# Tuning a minibinder against a VapC family toxin

The target is a type II toxin-antitoxin system VapC family toxin from Bryobacterales.

Target sequence: MQAFVLDVSACLPWCFEDEFSPLADQALDWAAEGSTLHFPAIWPLEIGNALHQAVRRQRITQEQAGRFLQELGNFLFHIHPPPDLFKLPTLLDLSRRHGLTVYDAAYLDLAMRLALPVATQDEALIRACTGVNVPLVGPTALPPE

Starting binder: MSAEDFLVYAYKVYPDIDDEEFFRELREFVRETFERNPNLTRAQMKILLAAFYIRFMRRVRRRAR

This is the structural model for those sequences.
């Protein structure tokens, strides 16, 4: 049974009918087989904001957003606690070394600590994962950099 | 748990779905699932149903556009 760190960019296509993402489809396959989804503490706010914005733009209805959250709750998952203040310098260092926002660095840090692959469509996070040999979910090719 | 228990659960969770194609495809999915895993647990059922629902509803919404 697999486990992986799931970025918002890799699960939002599950909700949007006009997004085709082989990576998101593979992540959904793993979740459906009982893989455990791991999230940093920022993730619930990120998904909440993304769904809120999608409703505001009339991309989905409020009922559809609520239903999607209910279905997400049926998967196996762990939302990890935020770093305490004394661990924050480690996260800032990771951000500087890899050119990441602190939010993206939280995903990378979690994946490194758990030795798990990352599911993401974020180019910066993809490059950072590749740079430190954190495996990526799906067929996402590395950009030329 | 049994294939019928899976279907009863799905009817309870999705009372507002009145889509014959949904339940036809769900019955086939359940049959195939239990052929591969006769000892399916309730936790596994909830996961599989959630993934099935997500995939189906994306397809329906895509066709409606």

All structures and binding outcomes here come from computed models of the complex, not from measurements.

## 1. I47A

With I47A, predicted affinity rises sharply. In the binder's third helix, I47 touches target A32, F75 and L76. Alanine gives up L76, but binder K46, L48 and A51 gain contacts with target N74, A32 and L28, respectively. The smaller side chain probably lets the helix settle closer. This mutant becomes the current lead.

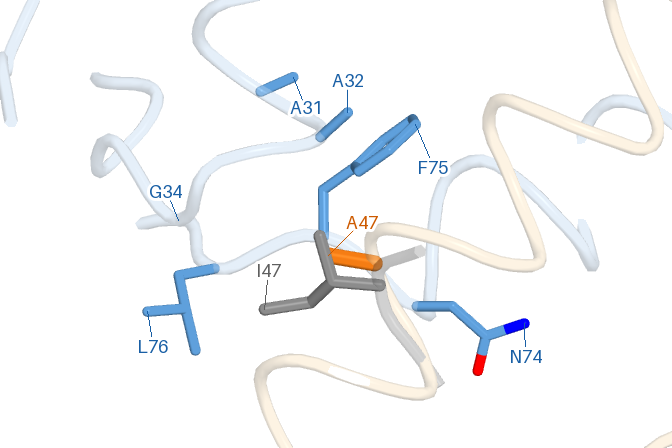
I47A, with the old side chain gray, the new one orange, and target residues including A32, F75 and L76 blue. Only one of the repeated predictions is pictured each time, with dashes for its possible hydrogen bonds; the text follows the consensus of the predictions, so the two can differ.

## 2. R58Y and R65N

Together, R58Y and R65N underperform the current lead in silico. Binder R58 forms a salt bridge with target D25, hydrogen-bonds to the P13 and E19 backbones and rests against W14, whereas tyrosine meets only C15. The binder's terminal residue 65 stops grazing target E17, and its R61 and R62 lose polar contacts. These losses may explain the drop, though neither swap is isolated.

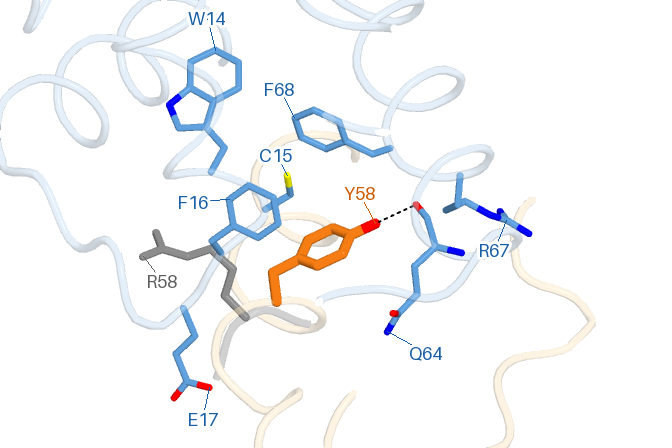
R58Y with target W14, C15, F16 and E17.

## 3. I54M

I54M leaves predicted binding essentially unchanged, so isoleucine stays. Binder I54 sits among target W14, L28, E71 and F75, a largely hydrophobic patch. Flexible methionine trades L28 for F68 and L72, while binder R58, R61 and R62 shed contacts. The gains and losses may cancel.

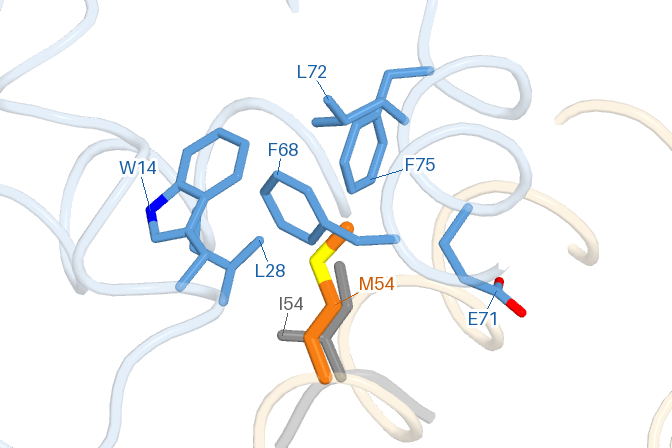
I54M among target W14, L28, F68, L72 and F75.

## 4. I54Y

The I54Y mutant comes out far behind in the prediction. The model cannot place it reliably, so there are no new contacts to read. A rigid ring with a hydroxyl plausibly fits poorly by target W14 and F75, where isoleucine and methionine are both accommodated.

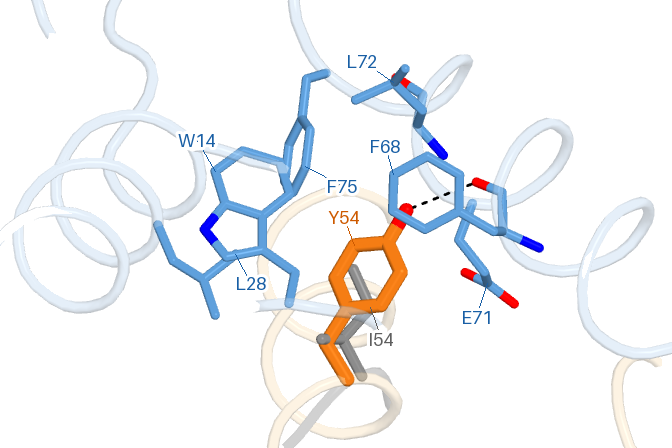
I54Y with target W14, L28, E71 and F75.

## 5. R62K

Predicted affinity holds about level with R62K, and the current lead is kept. Near the end of the third helix, binder R62 touches target E17 and F20 and hydrogen-bonds to the E17 backbone. Lysine retains only the E17 packing, but binder R65 gains a salt bridge to that glutamate. Keeping a positive charge near this acidic loop may be enough.

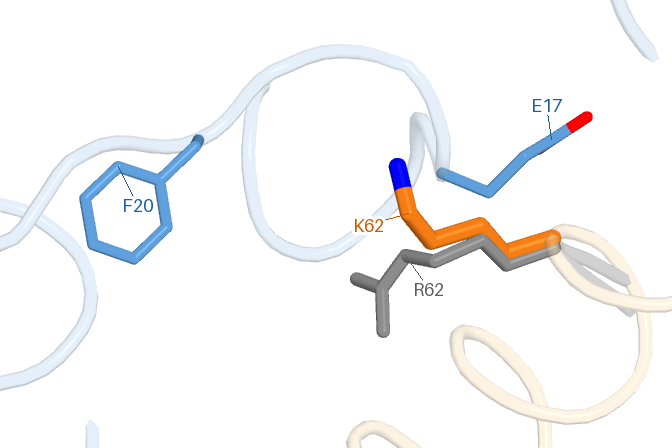
R62K beside target E17 and F20.

## 6. R62V

R62V makes the binder less likely to bind, by the model. Like lysine, valine touches target E17 without the backbone hydrogen bond or the F20 contact, and here binder R58 also leaves target W14. Since lysine is tolerated, the missing charge or reach is the likelier cost.

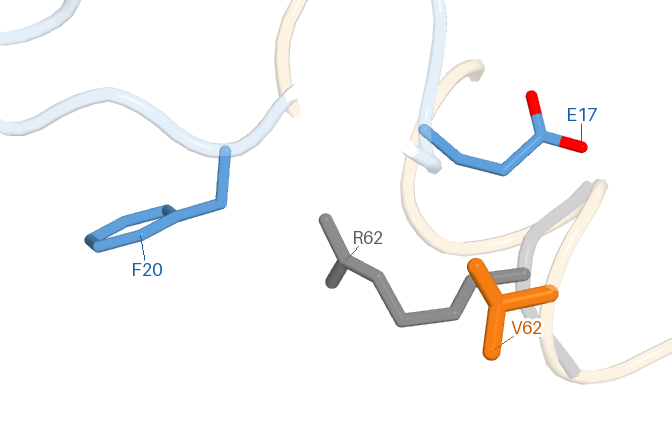
R62V beside target E17 and F20.

## 7. A50P

Predicted binding is greatly reduced by A50P. Binder A50 lies against target E71 and F75, while the proline mutant yields no trustworthy docked arrangement. Proline lacks the backbone NH needed for helical hydrogen bonding, so it probably distorts the main binding helix.

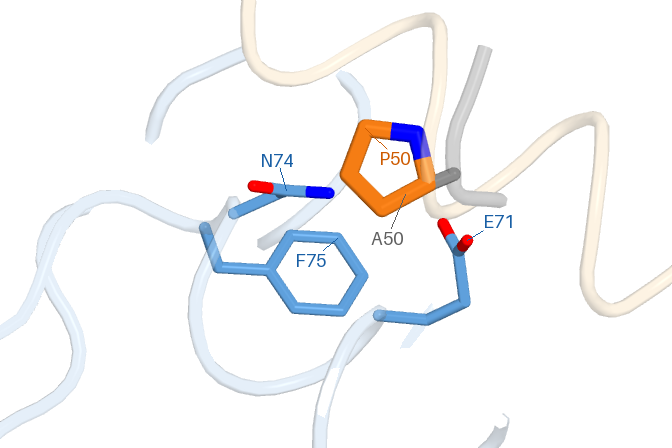
A50P with target E71, N74 and F75.

## 8. A47L

A47L comes out behind the current lead in the prediction. Leucine still touches target A32 and F75, but binder K46, A50 and A51 lose contact with target N74, E71 and A32, respectively. As with the original isoleucine, bulk here seems to prop the helix away from the surface.

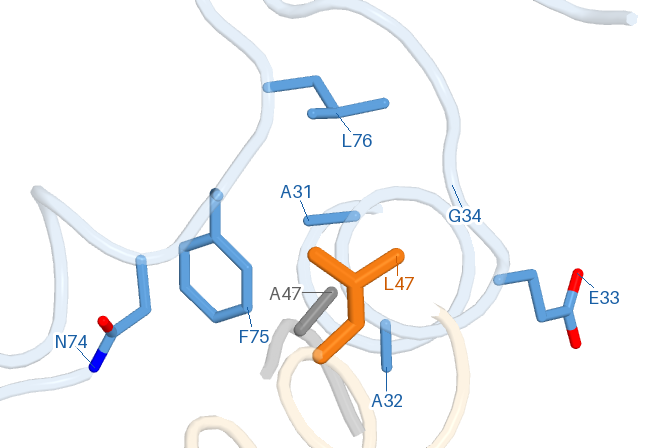
A47L near target A32, N74, F75 and L76.

## 9. A50S and R58A

Combining A50S with R58A gives roughly a tie in silico, and neither is carried forward. Binder S50 keeps alanine's contacts and adds hydrogen bonds to target E71 and N74. Binder A58 loses all of arginine's contacts, although binder R55 picks up a salt bridge to target D25. The swaps may offset each other, or each may matter little.

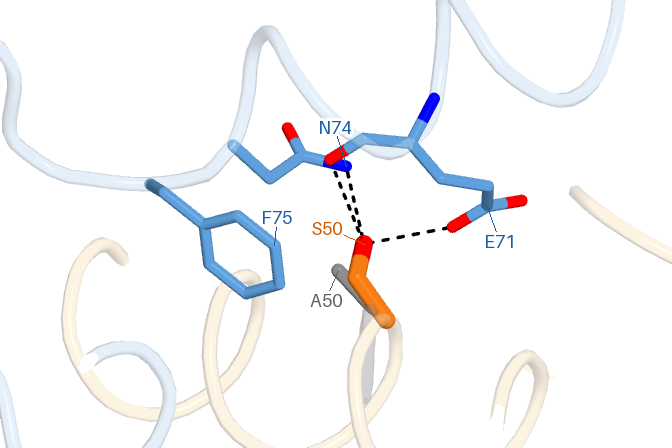
A50S with target E71, N74 and F75.

## 10. A47L and R58K

With A47L plus R58K, predicted affinity falls steeply. Leucine brings the same neighboring losses as before. Binder K58 keeps the hydrogen bonds to the target P13 and E19 backbones, but exchanges W14 and the D25 salt bridge for contacts with F16 and E17. A47L alone costs less, suggesting that lysine adds a penalty in this background despite conserving the charge.

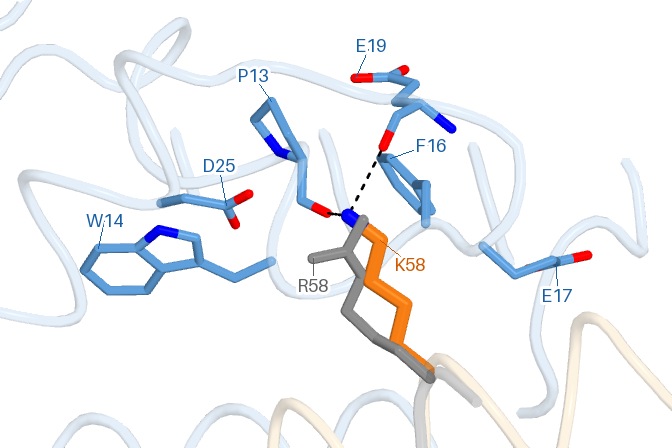
R58K among target P13, W14, F16, E17, E19 and D25.

## 11. R55A

The R55A mutant is much less likely to bind, by the model, and has no dependable placement on the target. Binder R55 pairs with target D29, hydrogen-bonds to the D25 backbone and lies along L28. A methyl group can supply neither that charge nor that reach, so the swap probably removes an anchor.

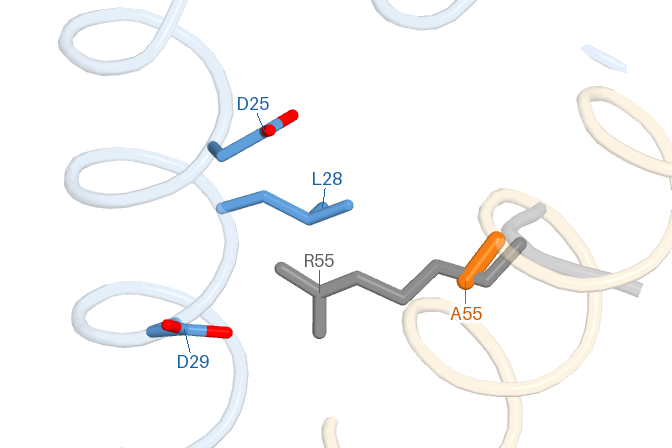
R55A with target D25, L28 and D29.

## 12. Y9E and Q44A

Predicted binding is reduced when Y9E and Q44A come together. Binder position 9, in the first helix, has no consistent target contact either way, and position 44 only brushes target A32 before and after. The contacts do not explain this result.

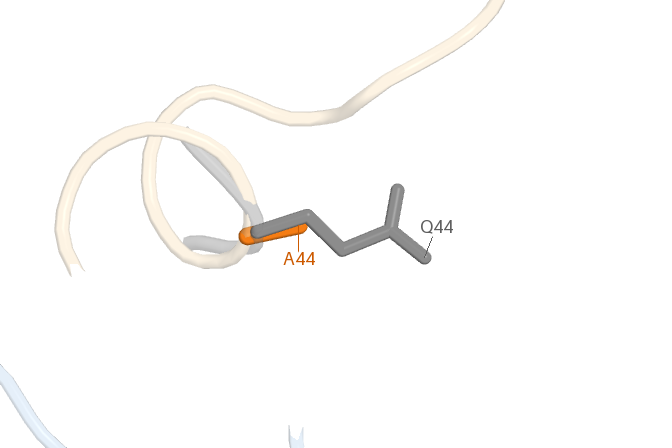
Q44A, with no target residue near enough to be drawn.

## 13. R55V

R55V underperforms in silico. Valine only skims target L28 and loses the polar links to D25 and D29. Binder R65 gains a salt bridge to target E17, apparently without making up the difference. Taken with R55A, this suggests that position 55 needs a long, positively charged side chain.

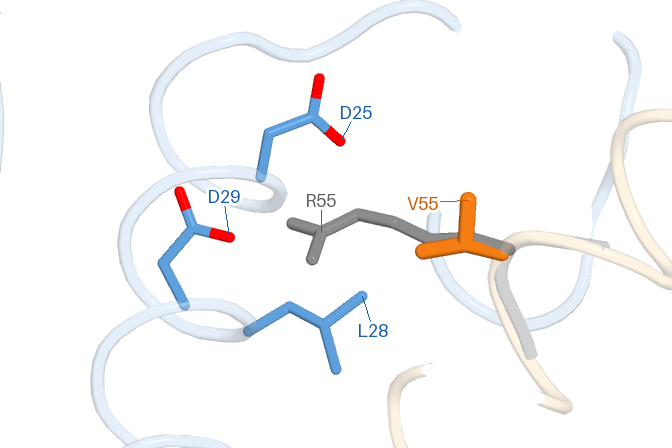
R55V with target D25, L28 and D29.

## 14. K46Q and L48M

The mutant carrying K46Q and L48M comes out behind in the prediction. Binder K46 rests against target N74 and binder L48 against target A32, and both contacts become marginal, although binder R65 gains a salt bridge to target E17. Looser packing is a plausible cause, but it cannot be assigned to either swap.

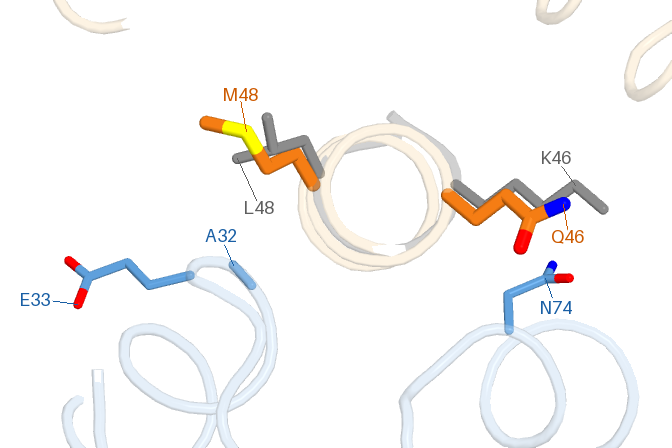
L48M and K46Q near target A32, E33 and N74.

## 15. A43T and R58L

A43T with R58L outperforms the current lead in silico. Binder T43 reaches target L76, where alanine made no lasting contact. Binder L58 gives up arginine's polar bonds and nestles against target W14, F16 and E17, while binder R55 takes over the salt bridge to target D25. Added packing at both ends of the helix may be responsible, but neither swap can be credited alone. Both go into the new lead.

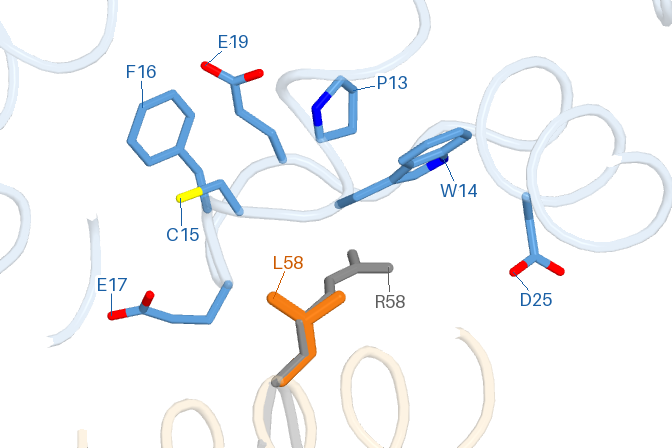
R58L among target P13, W14, F16, E17 and D25.

## 16. K46A

Relative to the new lead, predicted affinity falls with K46A, so lysine stays. Both side chains touch target N74, leaving no clear explanation in the contacts. Lysine's charge may contribute, which would also fit the mutant containing K46Q.

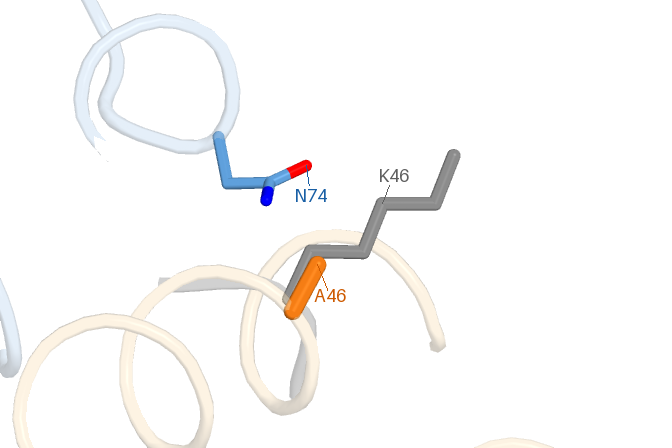
K46A beside target N74.

## What this target wants from a binder

The best design carries A43T, I47A and R58L. It comes out far ahead of the starting binder in the prediction, with a confidently modelled interface.

Final binder: MSAEDFLVYAYKVYPDIDDEEFFRELREFVRETFERNPNLTRTQMKALLAAFYIRFMLRVRRRAR

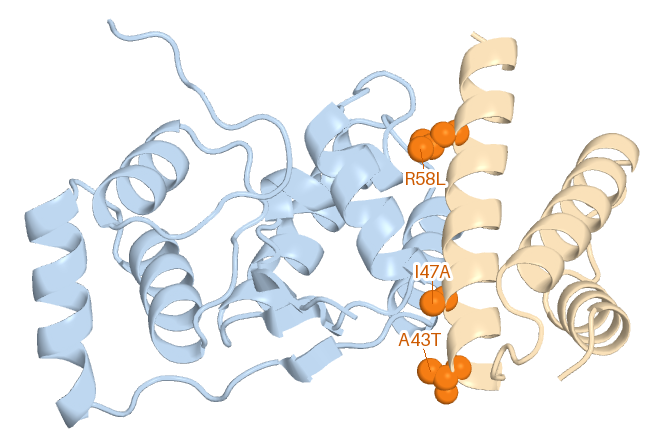
The whole final complex, with the target pale blue, the binder pale orange and the side chains changed by A43T, I47A and R58L as orange spheres.

The predictions favor a binder whose third helix lies close along target W14, L28, A32 and F75, with binder Y14 and Y53 also engaging target E71. On the binder, that means alanine at 47, small residues at 50 and 51, and a non-aromatic hydrophobic side chain at 54.

The target's acidic residues appear to call for positive partners: binder R55 for target D25 and D29, and arginine or lysine at binder 62, alongside R61, for the target's E17 loop. Binder position 58 need not be charged, since leucine there is favored when paired with T43. Binder K46 is best retained.

The changes most disfavored by the model are proline at binder 50, tyrosine at 54, alanine at 55, and A47L combined with R58K. Bulk at 47 alone and valine at 55 or 62 also reduce predicted binding.